Shaping a minibinder for a NIPSNAP domain

A tryptophan sits on a helix of the target, a NIPSNAP domain-containing protein from an Actinomycetota bacterium, at a site built from helices, strands and loops. A 94-residue minibinder meets this site mainly through its third helix. All structures and outcomes here are computed, and none has been tested experimentally.

Target sequence: MTRIADVDYYEPKPGQAMAMLGQFAEAKALMIKAGASEVVVAQSQGGTSPGTFVFQVQYESGATFGATVDGLTTNQAWMEFWARISENPTATLVRHEMFTGVDI

Starting binder: SSENSFEIDFPGADLSIEYKGPGQHRYFTPKALREAMRAIQKLNLEEAKKVLEKVRKALQILKKSKEPEDAELKFYLYLIFVELTHEILRVANQ

Predicted starting complex, target first:
């Protein structure tokens, strides 16, 4: 059973951090409704990129991941949300990483 | 093409993903997945949206399959689908 994490790193545009967080809250609700196992939003407080925000979506298996993708592609609210953020972004996607779990 | 087959070409790359029916995919490997991921990063917005729609349709075809060996291709196409959605977001922000 392969766990998956889809991790986005964002920098808010000047003056738009609260709008970005509002969009993260909406995205989290849509992802959970579609089947994601957990969504974590965090902000770096140190290291090489302090202040950068993380939006991480977790899936317990490939089946959960596929079901979530399917749910999003048939969800009108997701399509409308996605259109809004594509037309008027509040943040810059700095890095995107997808991980599969390593059992140890 | 047939109801149970698809081919996905990546504009600007010498790469295609081909599925000829249940249990009949012959050339999709972890290396091909990485090549697809690199090709996605070179697409413009229009190209990325077109490839995304092709991947969406391919996933609908693969959902019909009961063959265990098709599961890996289906998983790889879900990964590609998600990468395309992120690329569309990235390109739209430029």
């Amino acid at each position: 059973m392969t766990r998956i994490a889809d991790v986005d790193y964002y920098e808010p545009k000047p003056g738009q951090a609260m709008a970005m967080l509002g969009q993260f809250a909406e995205a989290k609700a849509l992802m959970i409704k579609a089947g994601a196992s957990e969504v974590v939003v965090a902000q770096s407080q140190g290291g090489t990129s302090p202040g950068t925000f993380v939006f991480q979506v977790q899936y317990e298996s490939g089946a959960t991941f596929g079901a979530t993708v399917d749910g999003l592609t048939t969800n009108q609210a997701w399509m409308e949300f996605w259109a809004r953020i594509s037309e008027n972004p509040t943040a810059t996607l700095v890095r995107h990483e997808m991980f599969t779990g390593v059992d140890i | 093409s047939s109801e149970n087959s698809f081919e996905i070409d990546f504009p600007g790359a010498d790469l295609s993903i081909e599925y000829k029916g249940p249990g009949q995919h012959r050339y999709f490997t972890p290396k091909a997945l990485r090549e697809a991921m690199r090709a996605i990063q070179k697409l413009n917005l229009e190209e990325a949206k077109k490839v995304l729609e092709k991947v969406r349709k391919a996933l609908q075809i693969l959902k019909k399959s009961k063959e265990p060996e098709d599961a890996e291709l289906k998983f790889y196409l879900y990964l590609i689908f998600v990468e395309l959605t992120h690329e569309i977001l990235r390109v739209a922000n430029q």

Each step edits the current lead, initially the starting binder, and is compared with it.

Q: Binder H86 hydrogen-bonds to target D8 and rests against target L93 and H96. Is H86Q predicted to bind better, worse or the same?

A: Worse. The model cannot place the variant with confidence, so the cause stays uncertain.

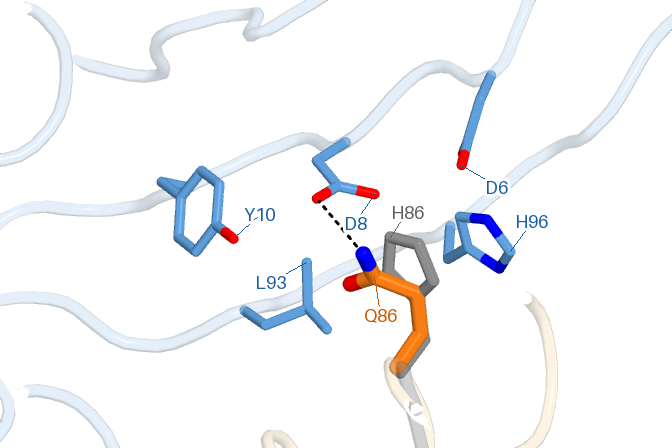
H86Q near target D8, L93 and H96, with the old side chain gray, the new one orange and target residues blue. These views use one predicted model apiece and draw its polar contacts as dashes; the discussion ignores those that don't recur across predictions.

Q: Binder K63 forms a salt bridge with target D70, and V82 touches target F65 and M98. How do K63H and V82Y affect the modelled bound state?

A: They destabilise it, leaving no reliable pose. Lost charge or crowding by tyrosine could be responsible.

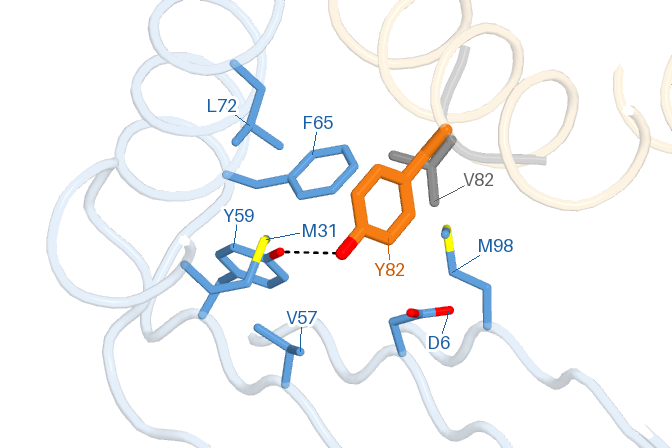
V82Y near target F65, L72 and M98.

Q: Binder K63 pairs with target D70, and N93 touches target P89. True or false: K63R with N93S weakens predicted binding.

A: False, it becomes much stronger, and this is the new lead. R63 keeps the salt bridge and hydrogen-bonds to target T73. S93 touches target P89 and T92 and forms hydrogen bonds involving backbone with target K13, T92 and L93. Either edit could supply the gain.

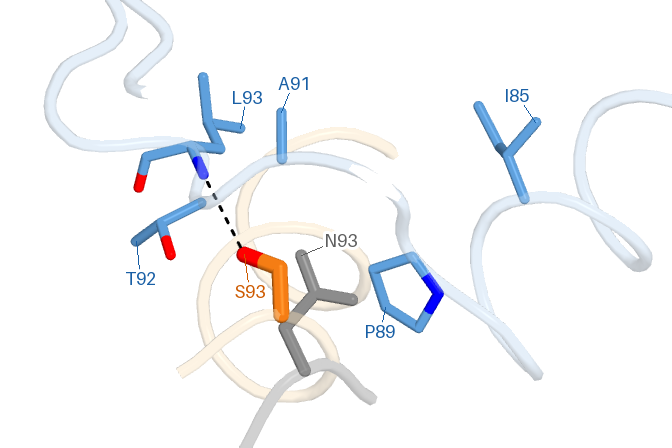
N93S near target P89, T92 and L93.

Q: Binder H86 contacts target D8, L93 and H96. Should we expect H86Y to boost binding?

A: No, expect a large decline. Tyrosine keeps those partners and adds a hydrogen bond to target D6, while binder L79 loses target M98. The contacts do not explain so large a drop, though the bigger ring may shift the helix.

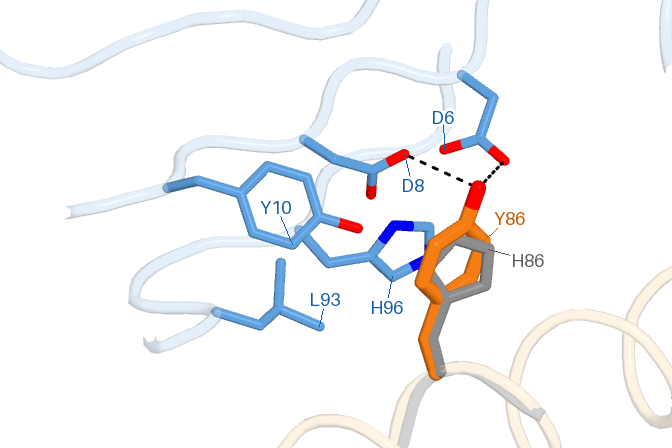
H86Y near target D6, D8, L93 and H96.

Q: Binder R63 bridges to target D70 and hydrogen-bonds to target T73. Does R63L leave predicted binding unchanged?

A: Yes, essentially, and the lead stays. Leucine merely leans on target D70, but binder R56 and Q60 pick up target T73 and T74, perhaps compensating.

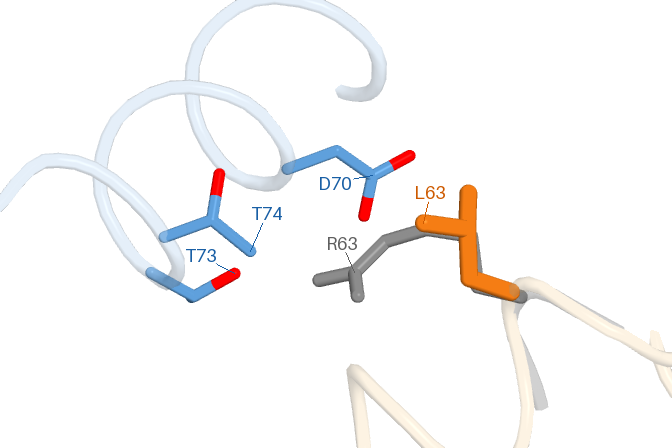
R63L near target D70, T73 and T74.

Q: Binder L89 nestles against target Y10, I85 and L93. Should L89S be considered a predicted downgrade?

A: Yes. Serine trades those partners for target W82, and binder F81 loses target W78. A small polar side chain probably covers this hydrophobic patch poorly.

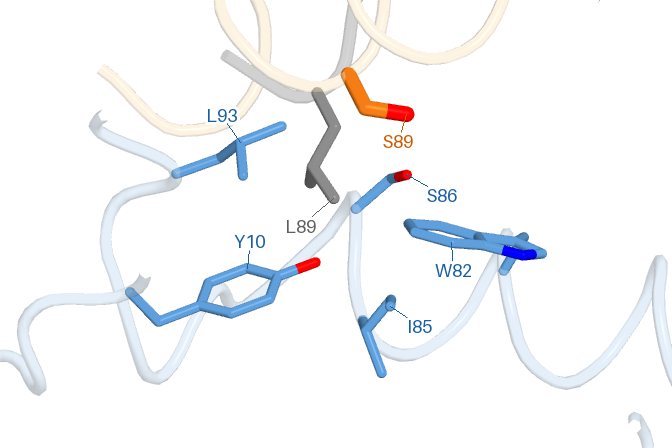
L89S near target Y10, W82, I85 and L93.

Q: Binder R26 has no lasting target contact, I88 touches target W82, and S93 engages target K13, P89, T92 and L93. Is the R26E, I88V, S93W variant predicted to be better, worse or the same?

A: Better, and it becomes the lead. E26 stays clear of the target and V88 only grazes target W82. W93 spreads across target Y10, Q23, I85, S86, P89 and A91, hydrogen-bonding to the I85 backbone. That broad footprint is a plausible cause, though this step cannot isolate it.

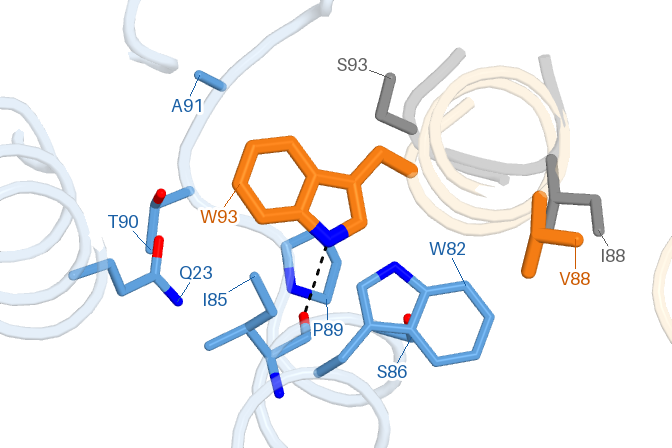
S93W and I88V near target Q23, W82, I85 and P89.

Q: Binder R63 holds target D70 and T73, and L89 touches target Y10 and I85. What do R63A and L89F do to the modelled bound state?

A: They strongly destabilise it. A63 makes no lasting contact, F89 adds target W82, and binder H86 loses target L93. Lost coverage at 63 or excess bulk at 89 may be responsible.

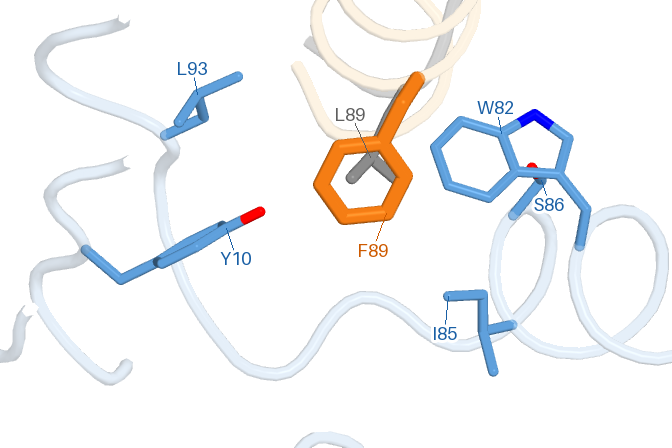
L89F near target Y10, W82 and I85.

Q: Binder T85 touches target W82, and R90 touches target L93. True or false: T85S with R90A makes a weaker predicted binder.

A: True. Both smaller residues keep their partners, but binder F81 loses target W78 and L89 loses target I85. Trimming these side chains may loosen the neighbouring packing.

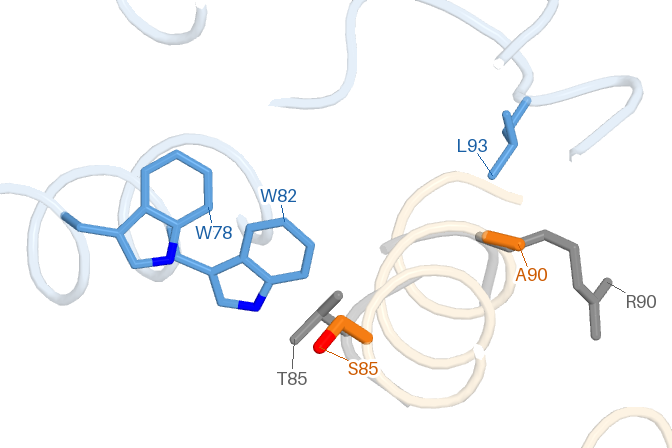
T85S and R90A near target W78, W82 and L93.

Q: Binder F75 touches target I4 and F65, and W93 covers the patch around target I85 and P89. Should we expect F75L with W93Y to boost binding?

A: No, expect a steep decline. L75 falls out of steady contact, and Y93 retains only target P89. Both smaller side chains seem to leave hydrophobic surface uncovered.

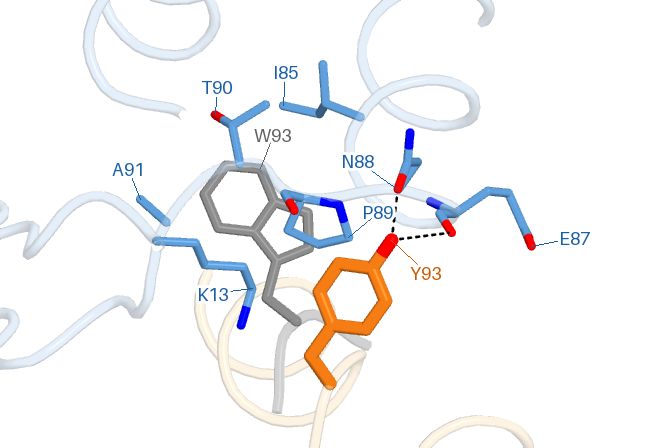
W93Y near target I85, P89 and A91.

Q: Binder W93 reaches from target Y10 and Q23 to P89. Does W93N alone leave predicted binding unchanged?

A: No, it falls sharply. Asparagine touches only target P89, while binder F81 and R90 lose target W78 and L93. This single edit shows how much the lead depends on tryptophan, probably for its broad ring.

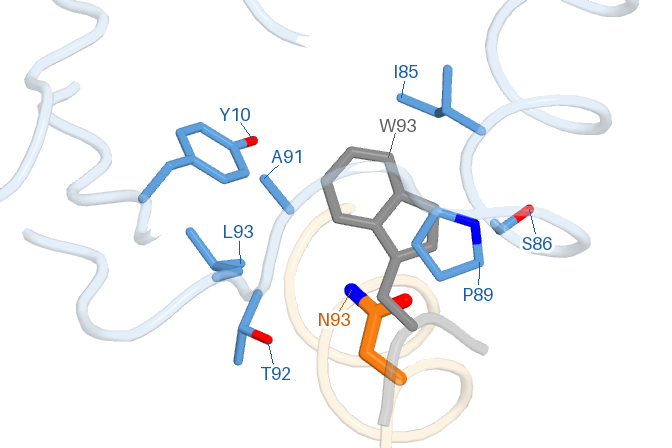
W93N near target Y10, I85 and P89.

Q: Binder H86 still contacts target D8, L93 and H96. Is H86Q a predicted downgrade from the current lead?

A: Yes. Glutamine keeps the hydrogen bond to target D8 and touches target H96, but loses target L93. Since tyrosine also fares badly, histidine's compact ring and particular bonding geometry seem to matter.

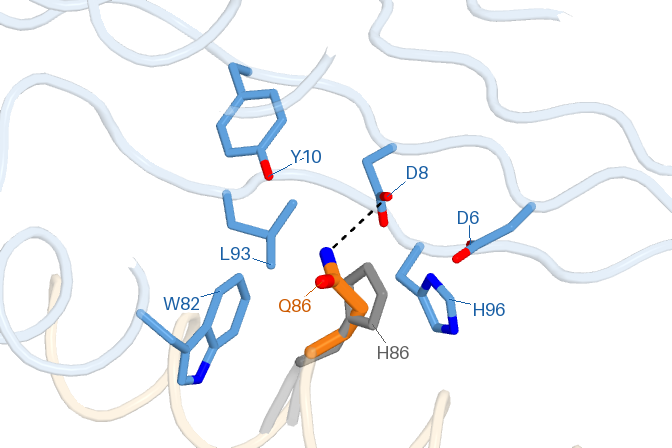
H86Q near target D8, L93 and H96.

Q: Binder R63 engages target D70 and T73, and F81 lies against target V69, T73 and W78. Is R63L with F81K predicted to be better, worse or the same?

A: Far worse, with no dependable pose. R63L was neutral in an earlier lead, so suspicion falls on F81K, which puts a charge against a largely hydrophobic surface.

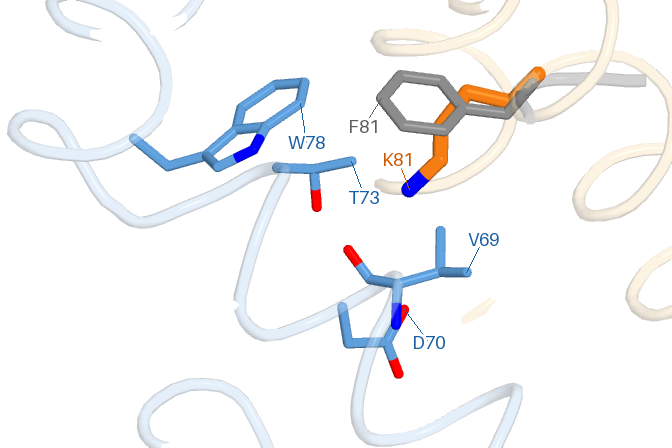
F81K, laid onto the earlier design's pose, near target V69, T73 and W78.

Q: Binder Y78 lies across target F65, G66, V69 and D70, hydrogen-bonding to the last. How does Y78F affect the modelled bound state?

A: It is about unaltered, and the lead stays. Phenylalanine keeps the packing without the hydrogen bond, while binder L59 and Q60 gain contacts around target T73. The hydroxyl appears dispensable.

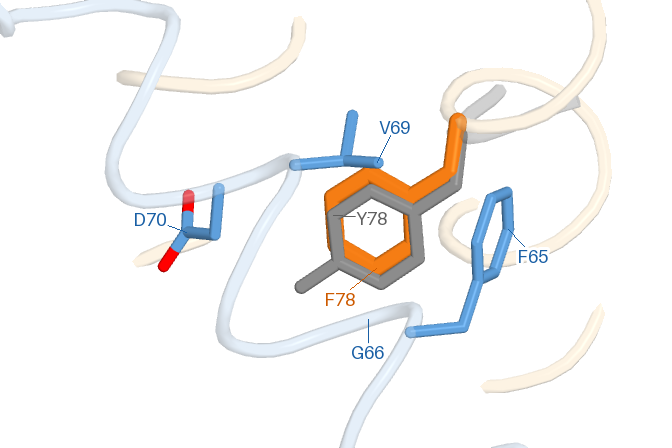
Y78F near target F65, G66, V69 and D70.

Q: Binder R63, Y78 and F81 together cover the target stretch from F65 to W78. True or false: R63Q, Y78V and F81L weaken predicted binding.

A: True, greatly, and the placement becomes uncertain. Shrinking all three probably removes too much packing, but their shares cannot be separated.

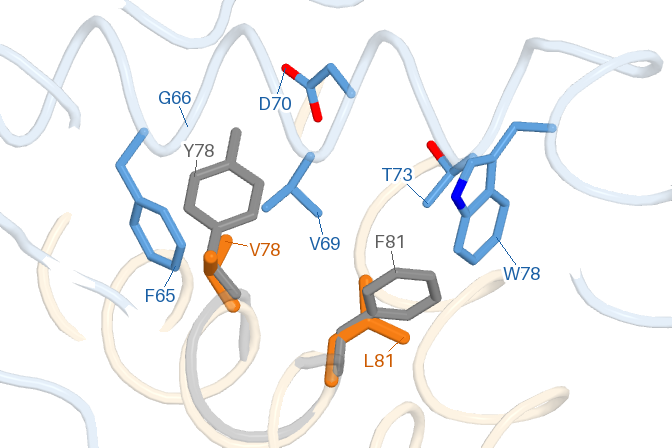
Y78V and F81L, laid onto the earlier design's pose, near target F65, V69, T73 and W78.

Q: Binder R56 touches target T73, Y78 spans target F65 to D70, and E83 hydrogen-bonds to target H96. Should we expect R56L, Y78R and E83K to boost binding?

A: No, expect little change, so the lead stays. L56 still touches target T73, R78 forms a salt bridge with target D70, and K83 hydrogen-bonds to target H96. Binder H86 and A92 lose target L93 and S86, so gains and losses may cancel.

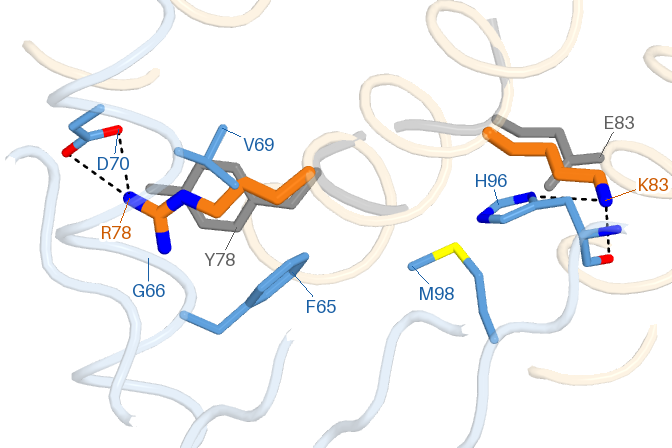
Y78R and E83K near target F65, D70 and H96.

Q: Binder L52 has no lasting target contact, and R90 touches target L93. Do L52M and R90F leave predicted binding unchanged?

A: No, it goes down. M52 reaches target W82 and F90 keeps target L93, but binder L89 loses target I85. The contacts offer no clear explanation, although both variants replacing R90 do worse.

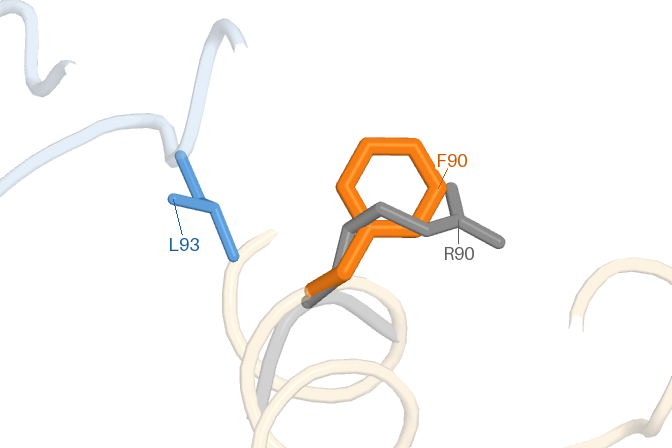
R90F near target L93.

Q: Binder F75 touches target I4 and F65, Y78 spans target F65 to D70, and F81 meets target V69, T73 and W78. Is the F75R, Y78A, F81M variant a predicted downgrade?

A: Yes, a large one, with no trustworthy pose. Removing these aromatic rings together probably strips away too much hydrophobic contact.

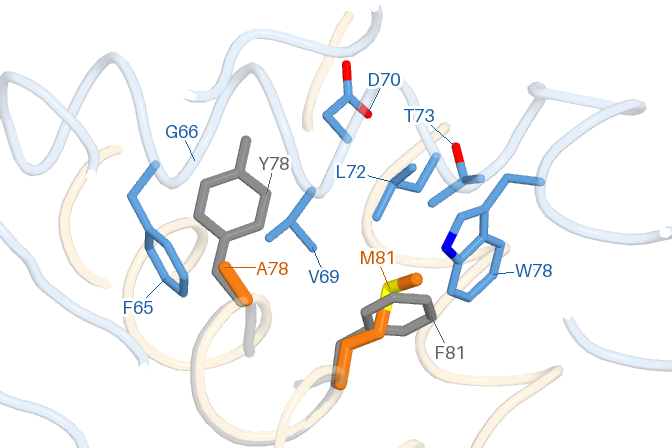
Y78A and F81M near target F65, V69, T73 and W78.

Q: Binder Y78 covers target F65, G66 and V69 and hydrogen-bonds to target D70. Is Y78R alone predicted to be better, worse or the same?

A: Better, and it becomes the lead. Arginine's long chain keeps the packing while its charged tip pairs with target D70, a combination that likely explains the gain. Binder R63 gives up its salt bridge and hydrogen bond, while L59 and Q60 engage target T73. R56L, E83K or both apparently masked this benefit earlier.

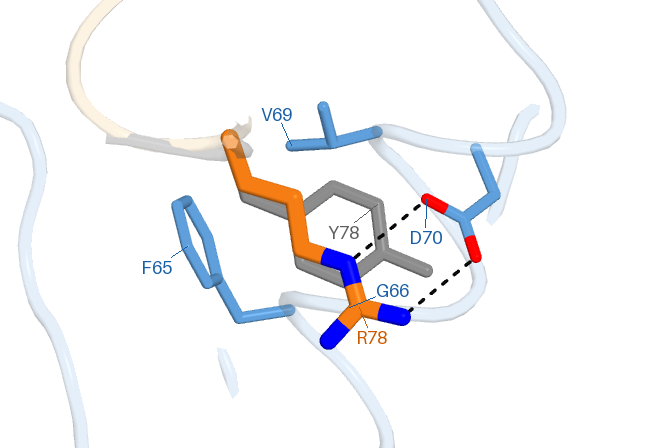
Y78R near target F65, G66, V69 and D70.

This last lead is the best design overall. It carries R26E, K63R, Y78R, I88V and N93W, and has a confidently modelled interface predicted to be far better than the starting one.

Final binder: SSENSFEIDFPGADLSIEYKGPGQHEYFTPKALREAMRAIQKLNLEEAKKVLEKVRKALQILRKSKEPEDAELKFYLRLIFVELTHEVLRVAWQ

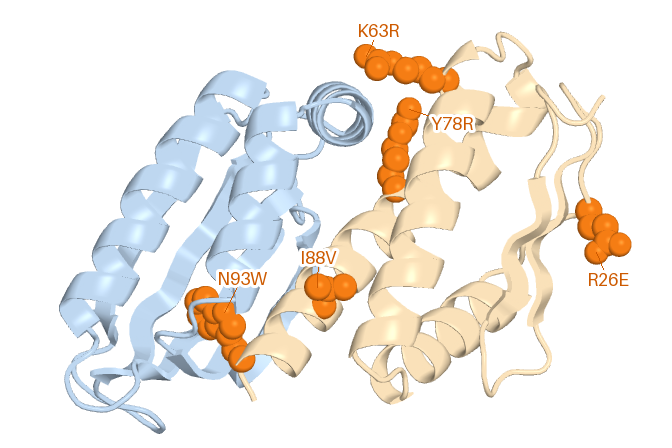
The final complex, with the target pale blue, the binder pale orange and side chains that differ from the start as orange spheres.

The predictions favor a binder whose third helix carries tryptophan at 93 over target I85 and P89, leucine at 89 against target Y10 and I85, and histidine at 86 beside target D8 and H96. Position 78 does best with arginine, which both packs and pairs with target D70, though phenylalanine matches tyrosine there. Binder position 63 tolerates leucine in the lead where it is tested alone. Evidence from combined edits also supports keeping binder F75, F81, V82, T85 and R90.

The predictions argue against shrinking binder W93, making 89 small and polar, replacing H86 with glutamine or tyrosine, and probably placing a charge at 81. Throughout, they favor side chains that fit their patch, since extra contacts alone do not ensure a gain.